A binder for this site on bacterial methionine aminopeptidase has to cover a surface made mostly of loops, where aromatic and aliphatic side chains sit among histidines and charged groups. Burying the greasy parts means also accommodating their polar neighbours, and here that job falls to a helical minibinder of 65 residues. Every structure and every verdict on binding below comes from computation, with no experiment behind it.

The target sequence: MITIKTPAEIEKIRQACRVVAQVLQNIEKEIKIGITTEELDRFAEDLILKCNCSPAFKGYRGYTHSTCISVNFQVVHGIPSKLKLKDGDIVSFDVGTVFEGYYGDGARTFPVGNVSGAARKLLSTTKEALKKAISQARYGKNLGDISYTIEKVAADAGFSVVKDLFGHGVGNHLHEDPLIPNFGKRGTGAKLKAGMVLAIEPMLNMGRSRVITLDDGWTVATEDRMLSAHFEDTIVVTDGDPEILTKAFSNKG

The starting binder: MEDSDINTLFTLPLKIAIKHLKEKGDPNVKEFVRKKFAEVIAMLGEEDQKESRKKLRRVLEELSK

Predicted starting complex, target first:
Amino acid sequence: MITIKTPAEIEKIRQACRVVAQVLQNIEKEIKIGITTEELDRFAEDLILKCNCSPAFKGYRGYTHSTCISVNFQVVHGIPSKLKLKDGDIVSFDVGTVFEGYYGDGARTFPVGNVSGAARKLLSTTKEALKKAISQARYGKNLGDISYTIEKVAADAGFSVVKDLFGHGVGNHLHEDPLIPNFGKRGTGAKLKAGMVLAIEPMLNMGRSRVITLDDGWTVATEDRMLSAHFEDTIVVTDGDPEILTKAFSNKG
Amino acid sequence: MEDSDINTLFTLPLKIAIKHLKEKGDPNVKEFVRKKFAEVIAMLGEEDQKESRKKLRRVLEELSK
């Protein structure tokens, strides 16, 4: 059952998401050649705590860090470590926060130094897939309109979608109904209603769709070791355009 | 292959929730997984439905062990 959030619940989710947006905006400035992924994780955790939120991922049944940081062929759930970012890498940064029992979730993939033209195309296409998918998250549309749009944007650019991992609902749990595949048919799935809160998270592969989980039990990587990019926003379905809760905001304070 | 299907499914919290239910011997874990797959499968084209049903069968087998 897909819950409809009250305005009071949406406001708490918005506050959690503002911190996600702030983390992603600030972490971009910290990405440089030679920084380790654990340094980025510590920076993000400190910022989350300073903003009166809790890290949503930390302490989650054996997960010990506040972020997932995934490099190059790593799709999602990369574990922060002493790994140093290098010129030409792409790095996906995924962060979740909790504010007064309500969750925010977001992710961006950033270039490190000078990346290849193919990598830039992957990043821009994945970002565009997210943007176009969000535009489908309107009252009167179906969930499948989001999923179809992600697949269509990827295919038109010559990329594939990850088929094993999904977007999801967000609320007083980090993962709620519905599951949102990155592929599917228009007009299928639940009808979208105002007050639904959704994490839409396209994951596009430069090569084939197939993914594997690495020996650490967390990191999901492309089977063919080609690049993967991940972008995610938490949004609210409204009677008009969706509200992007994890969008960077103009800092007024 | 069998181990990777459960380990690769879903984002972190849902993966952990399923593993926790299995470790506790919760009798409803298979129905929980079946319901989640059914929702996704209903949104897919025929070829993708076939592939997803194969994955579902493998996951249900892993949960029975």
């Amino acid at each position: 059952m897909i819950t409809i959030k009250t305005p009071a619940e949406i406001e708490k989710i918005r506050q959690a998401c503002r911190v996600v947006a702030q983390v992603l905006q600030n972490i971009e400035k910290e990405i440089k050649i030679g920084i380790t992924t654990e340094e980025l994780d510590r920076f993000a955790e400190d910022l989350i705590l300073k903003c009166n939120c809790s890290p949503a991922f930390k302490g989650y049944r054996g997960y010990t860090h506040s972020t997932c940081i995934s490099v190059n062929f790593q799709v999602v759930h990369g574990i922060p470590s002493k790994l140093k970012l290098k010129d030409g890498d792409i790095v996906s940064f995924d962060v979740g926060t909790v504010f007064e029992g309500y969750y925010g979730d977001g992710a961006r993939t950033f270039p490190v130094g000078n990346v290849s033209g193919a990598a830039r195309k992957l990043l821009s296409t994945t970002k565009e897939a997210l943007k176009k998918a969000i535009s489908q998250a309107r009252y009167g549309k179906n969930l499948g309109d989001i999923s179809y749009t992600i697949e269509k944007v990827a295919a038109d650019a010559g990329f594939s979608v990850v088929k094993d991992l999904f977007g999801h609902g967000v609320g007083n749990h980090l993962h709620e109904d519905p599951l949102i595949p990155n592929f599917g048919k228009r007009g299928t799935g639940a009808k979208l209603k105002a007050g639904m809160v959704l994490a839409i998270e396209p994951m596009l592969n430069m090569g084939r769709s197939r993914v594997i989980t690495l020996d650490d039990g967390w990191t999901v990587a492309t089977e063919d070791r080609m690049l993967s990019a991940h972008f995610e926003d938490t949004i609210v379905v409204t009677d008009g355009d969706p509200e992007i809760l994890t969008k960077a905001f103009s800092n007024k304070g | 292959m069998e181990d990777s299907d459960i380990n690769t499914l879903f984002t972190l919290p849902l993966k952990i929730a399923i593993k926790h239910l299995k470790e506790k011997g919760d009798p409803n874990v298979k129905e929980f997984v079946r319901k989640k797959f059914a929702e996704v499968i209903a949104m897919l084209g025929e070829e993708d439905q076939k592939e997803s049903r194969k994955k579902l069968r493998r996951v249900l087998e892993e949960l029975s062990k």

In the starting model, the binder's first helix and the following loop lie against target D164, F166, H175 and W218, with I16 of helix 2 alongside. Helix 3 runs past target D177, L179 and P181, and D48 of helix 4 sits by target K163. Mutations always refer to the binder, and each trial is built on and compared with the best design so far, which I call the template.

In trial 1, the binder is changed by I16->Y and K19->E, and what follows is a predicted gain in binding. Y16 rests against target Y60, R61 and W218, just as I16 does. Position 19, also in helix 2, has no lasting target contact with either charge, and binder K36 and V40 lose their packing on target L179. A tyrosine ring could suit those aromatic and arginine neighbours, but the contacts don't explain the gain or say which mutation supplies it. Both mutations go into the template.

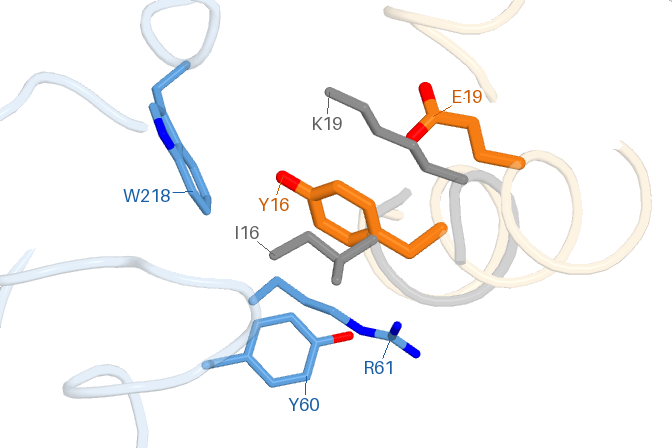
I16->Y and K19->E in close-up with target Y60, R61 and W218, with old side chains in gray, new ones in orange and target residues in blue. Throughout, dashed lines are the polar contacts of just the one model drawn; only those that persist from model to model count as bonds in the text.

For trial 2, swap in F10->S and L12->A, and the binder is predicted to end up weaker. F10, in helix 1, packs on target F166 and L179 and makes backbone hydrogen bonds with target D164 and F166, whereas S10 only grazes target D164 and L165. In the loop, L12 lies against target Y60, H77 and W218, while A12 just brushes target H77 and L165. Binder T11 picks up the D164 backbone bond and the F166 packing, apparently without making up the difference. Lost hydrophobic burial is a plausible cause, though the pair can't tell us at which position it matters. The template stays.

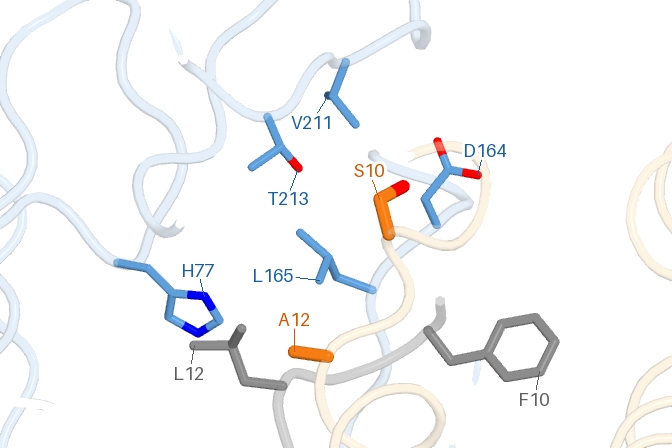
F10->S and L12->A with target H77, D164, L165, V211 and T213, the old binder overlaid on the new pose.

In trial 3, it seems that K36->E and D48->K, placed in the template, are highly unfavorable to predicted binding. The variant has no reliable docked model, so only the old contacts can guide us. K36 in helix 3 forms a salt bridge with target D177, and D48 forms one with target K163 while touching target F183. Reversing the charges would turn each attraction into a repulsion. A lysine at 48 might have liked nearby target E151, but nothing here suggests a rescue. Neither mutation is kept.

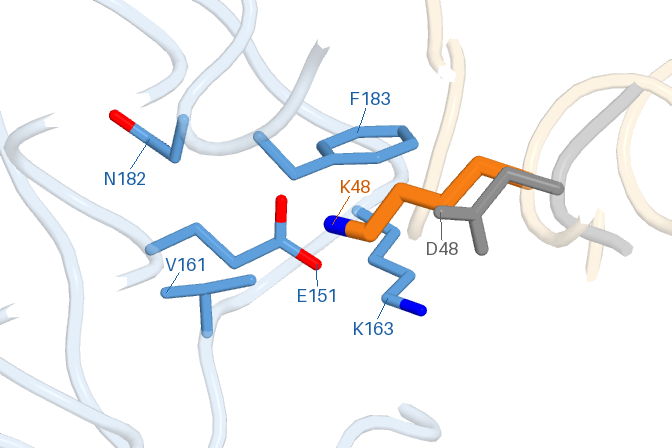
D48->K with target E151, V161, K163, N182 and F183, the variant overlaid on the earlier design's pose.

The E2->N, D48->Y variant of trial 4 is predicted to be a much weaker binder than the template, again without a trustworthy pose. E2, at the binder's N-terminus, has no persistent target contact to lose. That points suspicion at position 48, where tyrosine gives up the charge pairing with target K163 and adds bulk beside target F183, although the two mutations aren't separated.

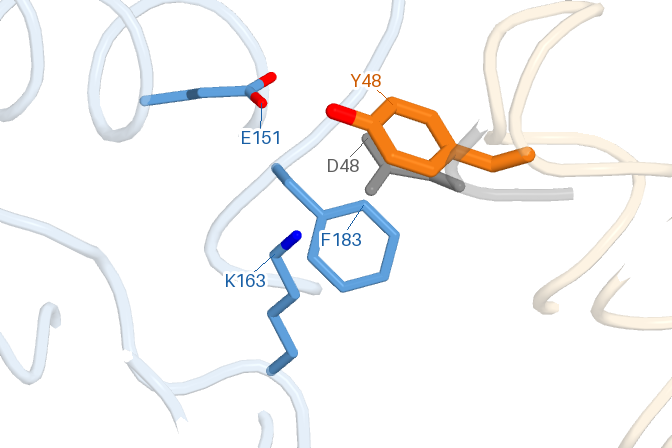
D48->Y with target E151, K163 and F183.

Trial 5 changes the binder by Y16->F and M43->F. What follows is a large predicted loss of binding, with no dependable pose. Y16->F removes only a hydroxyl from the ring lying against target Y60, R61 and W218. M43, in helix 3, nestles among target L143, P181, T188 and G189, and its backbone hydrogen-bonds to that of target K185. My inference is that this niche suits a flexible, unbranched chain better than a rigid ring, but the change at 16 could contribute. The template is unchanged.

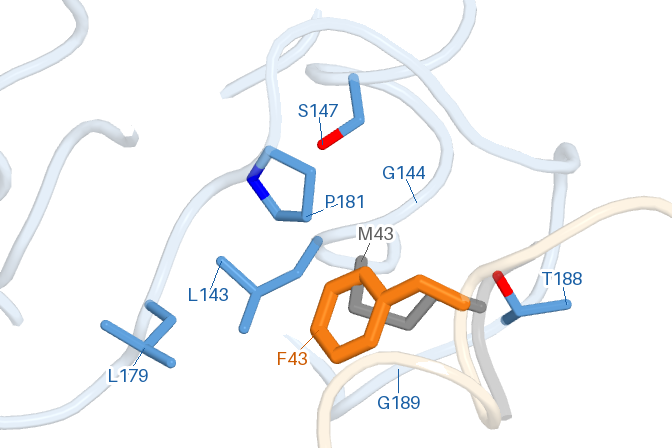
M43->F with target L143, G144, S147, L179, P181, T188 and G189.

Swap in T8->S and A42->S for trial 6, and the binder ends up weaker in the prediction. T8 of helix 1 packs on target D164, and without the methyl group S8 hardly reaches it. Position 42 in helix 3 only skims target T188 as either residue, and binder T11 gains contact with target F166. The lost packing may matter, as may serine's poorer helix propensity compared with alanine. Both mutations are dropped.

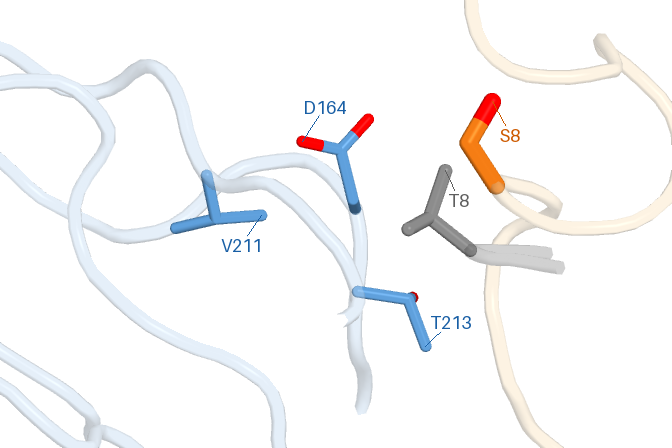
T8->S with target D164, V211 and T213.

In trial 7, K36->N alone appears strongly unfavorable to predicted binding, and no convincing complex emerges. Asparagine is neutral and much shorter than lysine, so it cannot reproduce the salt bridge to target D177. As a single mutation, this is direct evidence that position 36 matters. Together with the glutamate in trial 3, it suggests that the need is for a positive charge on a long arm. K36 stays.

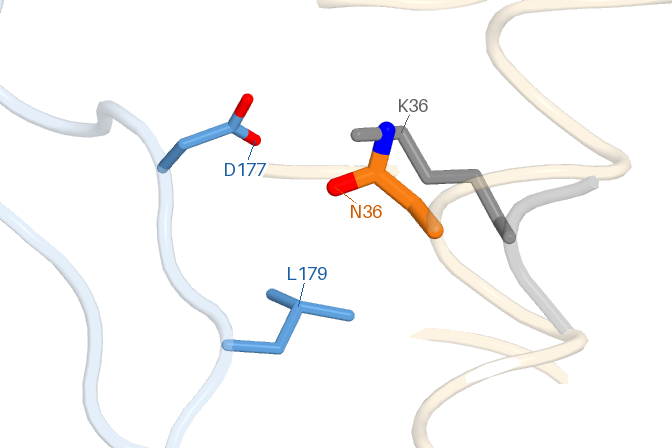
K36->N with target D177 and L179.

Trial 8's L12->R, L44->E variant is computed to be a far weaker binder than the template, and it has no credible pose either. Both leucines are loop residues facing rings: L12 meets target Y60, H77 and W218, and L44 meets target F183. Burying a charge in either place would cost hydration with no obvious counter-charge to repay it. Either mutation could be responsible, and neither is carried forward.

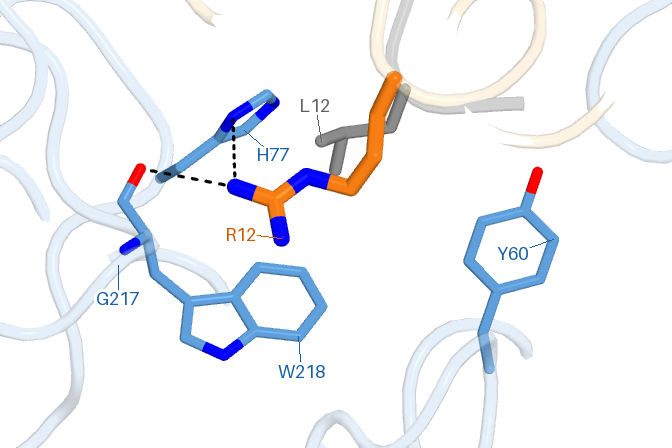
L12->R with target Y60, H77, G217 and W218.

The binder is changed by L12->F in trial 9, and what follows is essentially no net effect on predicted binding. F12 keeps leucine's contacts with target H77 and W218 but not the one with target Y60. So the position tolerates a larger hydrophobic group without rewarding it, and the template keeps L12.

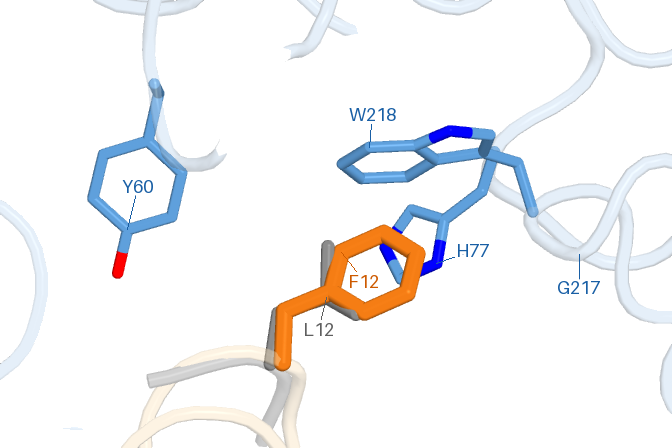
L12->F with target Y60, H77, G217 and W218.

Swap in E2->H and L44->Y for trial 10, and the binder is expected to end up much weaker. Position 2 still holds no steady contact. Y44 retains target F183 and adds target P181, which looks attractive locally. Over in helix 1, however, binder F10 loses its backbone bonds to target D164 and F166 and its packing on F166. New contacts from binder T8, L9 and V40, to target V211, D164 and L179 respectively, don't appear to compensate. Perhaps the larger ring alters how the whole binder sits. The template stands.

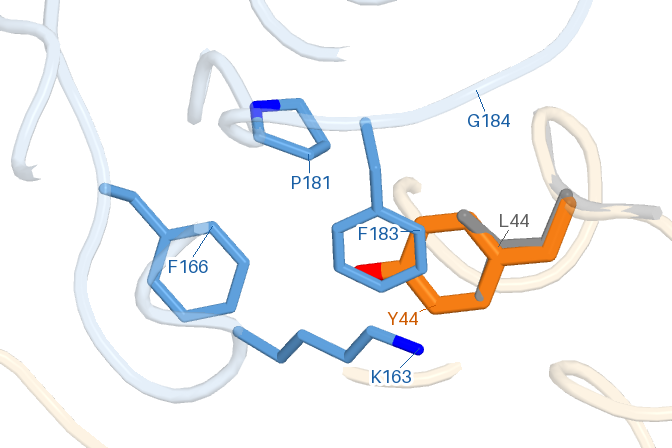
L44->Y with target K163, F166, P181, F183 and G184.

In trial 11, it seems that L12->A and L14->G, placed in the template, are highly favorable to predicted binding. A12 gives up leucine's packing on target Y60, H77 and W218, keeping only a light touch on target H77 and L165. L14 in helix 2 grazes target L179, and G14 has no stable contact. The pose also shifts. Binder T8 loses its packing on target D164, F10 its backbone bond to that residue, and P13 its packing on target H175. Meanwhile, binder D3 hydrogen-bonds to the backbone of target M1 and settles against target D177, despite their like charges.

These contacts alone don't explain so large a gain. Smaller side chains and glycine's backbone freedom may let helix 1 find a better seat. L12->A also appears in the weaker variant of trial 2, so its effect may depend on its partner, and neither mutation can take sole credit. Both enter the template.

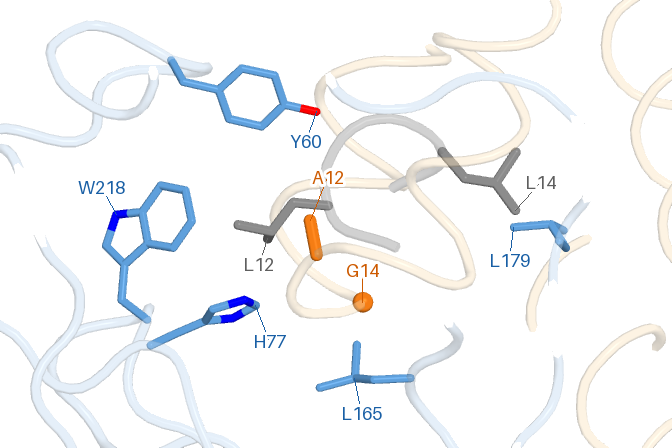
L12->A and L14->G with target Y60, H77, L165, L179 and W218.

The Y16->V variant of trial 12 is predicted to be a stronger binder than the template. In the shifted pose, Y16 packs on target G217 and W218, while V16 keeps only W218. Binder N7 gains a hydrogen bond to the backbone of target H175, and T11 also hydrogen-bonds to H175. Against that, binder T8 stops packing on target R61 and E39 approaches the like-charged target D177. A compact side chain may let helix 1 settle better in this pose, even though tyrosine is part of an improvement in the earlier one. V16 is carried forward.

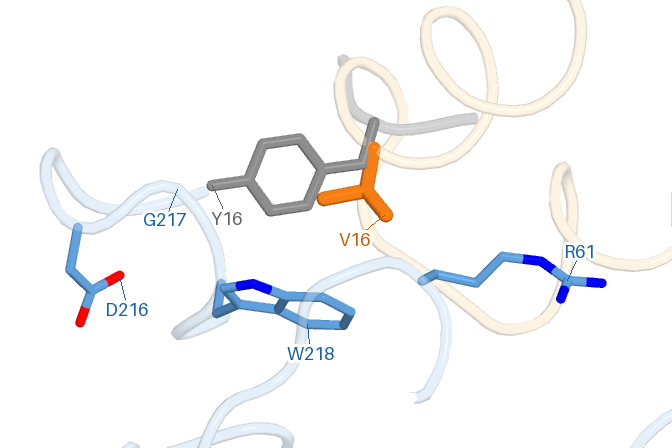
Y16->V with target R61, D216, G217 and W218.

Trial 13 changes the binder by L44->M and D48->P, and what follows is a steep drop in predicted binding. M44 still lies on target F183, but P48 keeps neither aspartate's salt bridge to target K163 nor its contact with F183. Binder M43 also loses its backbone bond to target K185 and its packing on target T188, and N7 loses its bond to target H175. Proline, which has no charge and can distort a helix, is the likelier culprit, though it isn't tested alone. The template stays.

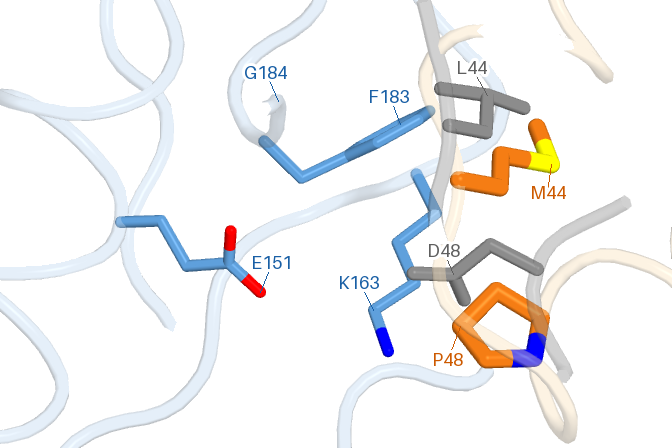
L44->M and D48->P with target E151, K163, F183 and G184.

Swap in V40->F for trial 14, and the binder ends up far weaker by prediction, with no reliable pose. V40 in helix 3 packs on target F166. Phenylalanine is just as suited to a nonpolar neighbour, so size is the probable problem: the ring may not fit where valine does. V40 is retained.

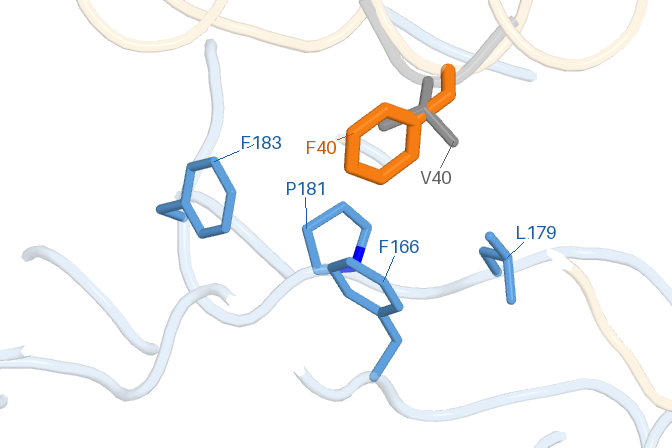
V40->F with target F166, L179, P181 and F183.

In trial 15, T8->W and D48->N appear very unfavorable to predicted binding. T8 now hydrogen-bonds to target R61, whereas W8 finds no lasting partner. Nearby, binder E2, D3 and S4 lose their hydrogen bonds to target H173, M1 and R61 respectively. N48 still touches target F183, but has a hydrogen bond to target K163 in place of the salt bridge, and binder V40 gains packing on target L179. A dislodged N-terminus and a lost charge pair could both contribute. Neither mutation is kept.

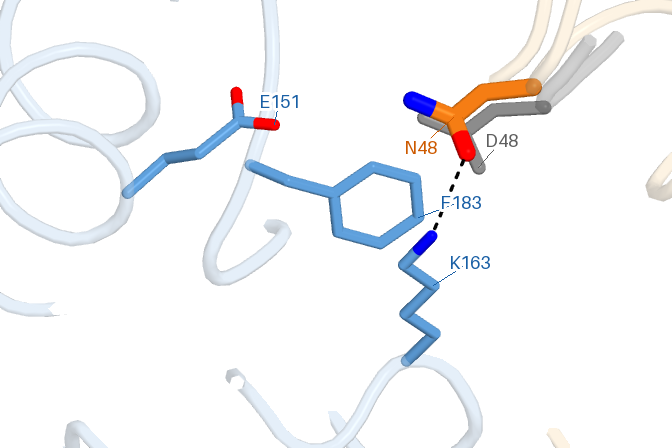
D48->N with target E151, K163 and F183.

The best design overall is the one from trial 12, which differs from the start by L12->A, L14->G, I16->V and K19->E. It is predicted to bind far better than the starting binder, and its interface is modelled with confidence.

The final binder: MEDSDINTLFTAPGKVAIEHLKEKGDPNVKEFVRKKFAEVIAMLGEEDQKESRKKLRRVLEELSK

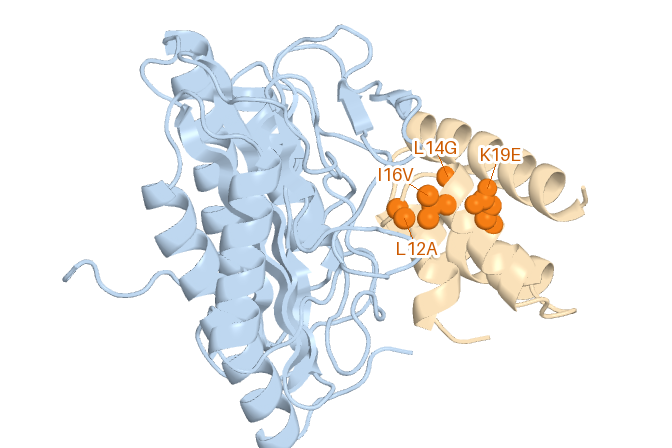
The whole final complex, with the target in pale blue, the binder in pale orange and the side chains that differ from the start as orange spheres.

For this target, the predictions favor a hydrophobic centre flanked by matched charges. Binder F10 and a small V40 cover target F166, a flexible M43 fits among target L143, P181, T188 and G189, and L44 rests on target F183. On the flanks, they favor lysine at binder position 36 for target D177 and aspartate at 48 for target K163. Single mutations back K36 and V40, while the case for F10, M43, L44 and D48 rests on paired changes.

Around helix 1, the models favor compact polar residues such as N7, T8 and T11, which hydrogen-bond to the target's H175 to D177 stretch and to R61. Just beyond, they favor small side chains: A12 with G14, and V16 against target W218. The changes they argue against are removing or reversing the flanking charges, putting aromatic rings at 40, 43 or 44, charging the leucine positions, and placing tryptophan at 8 or proline at 48.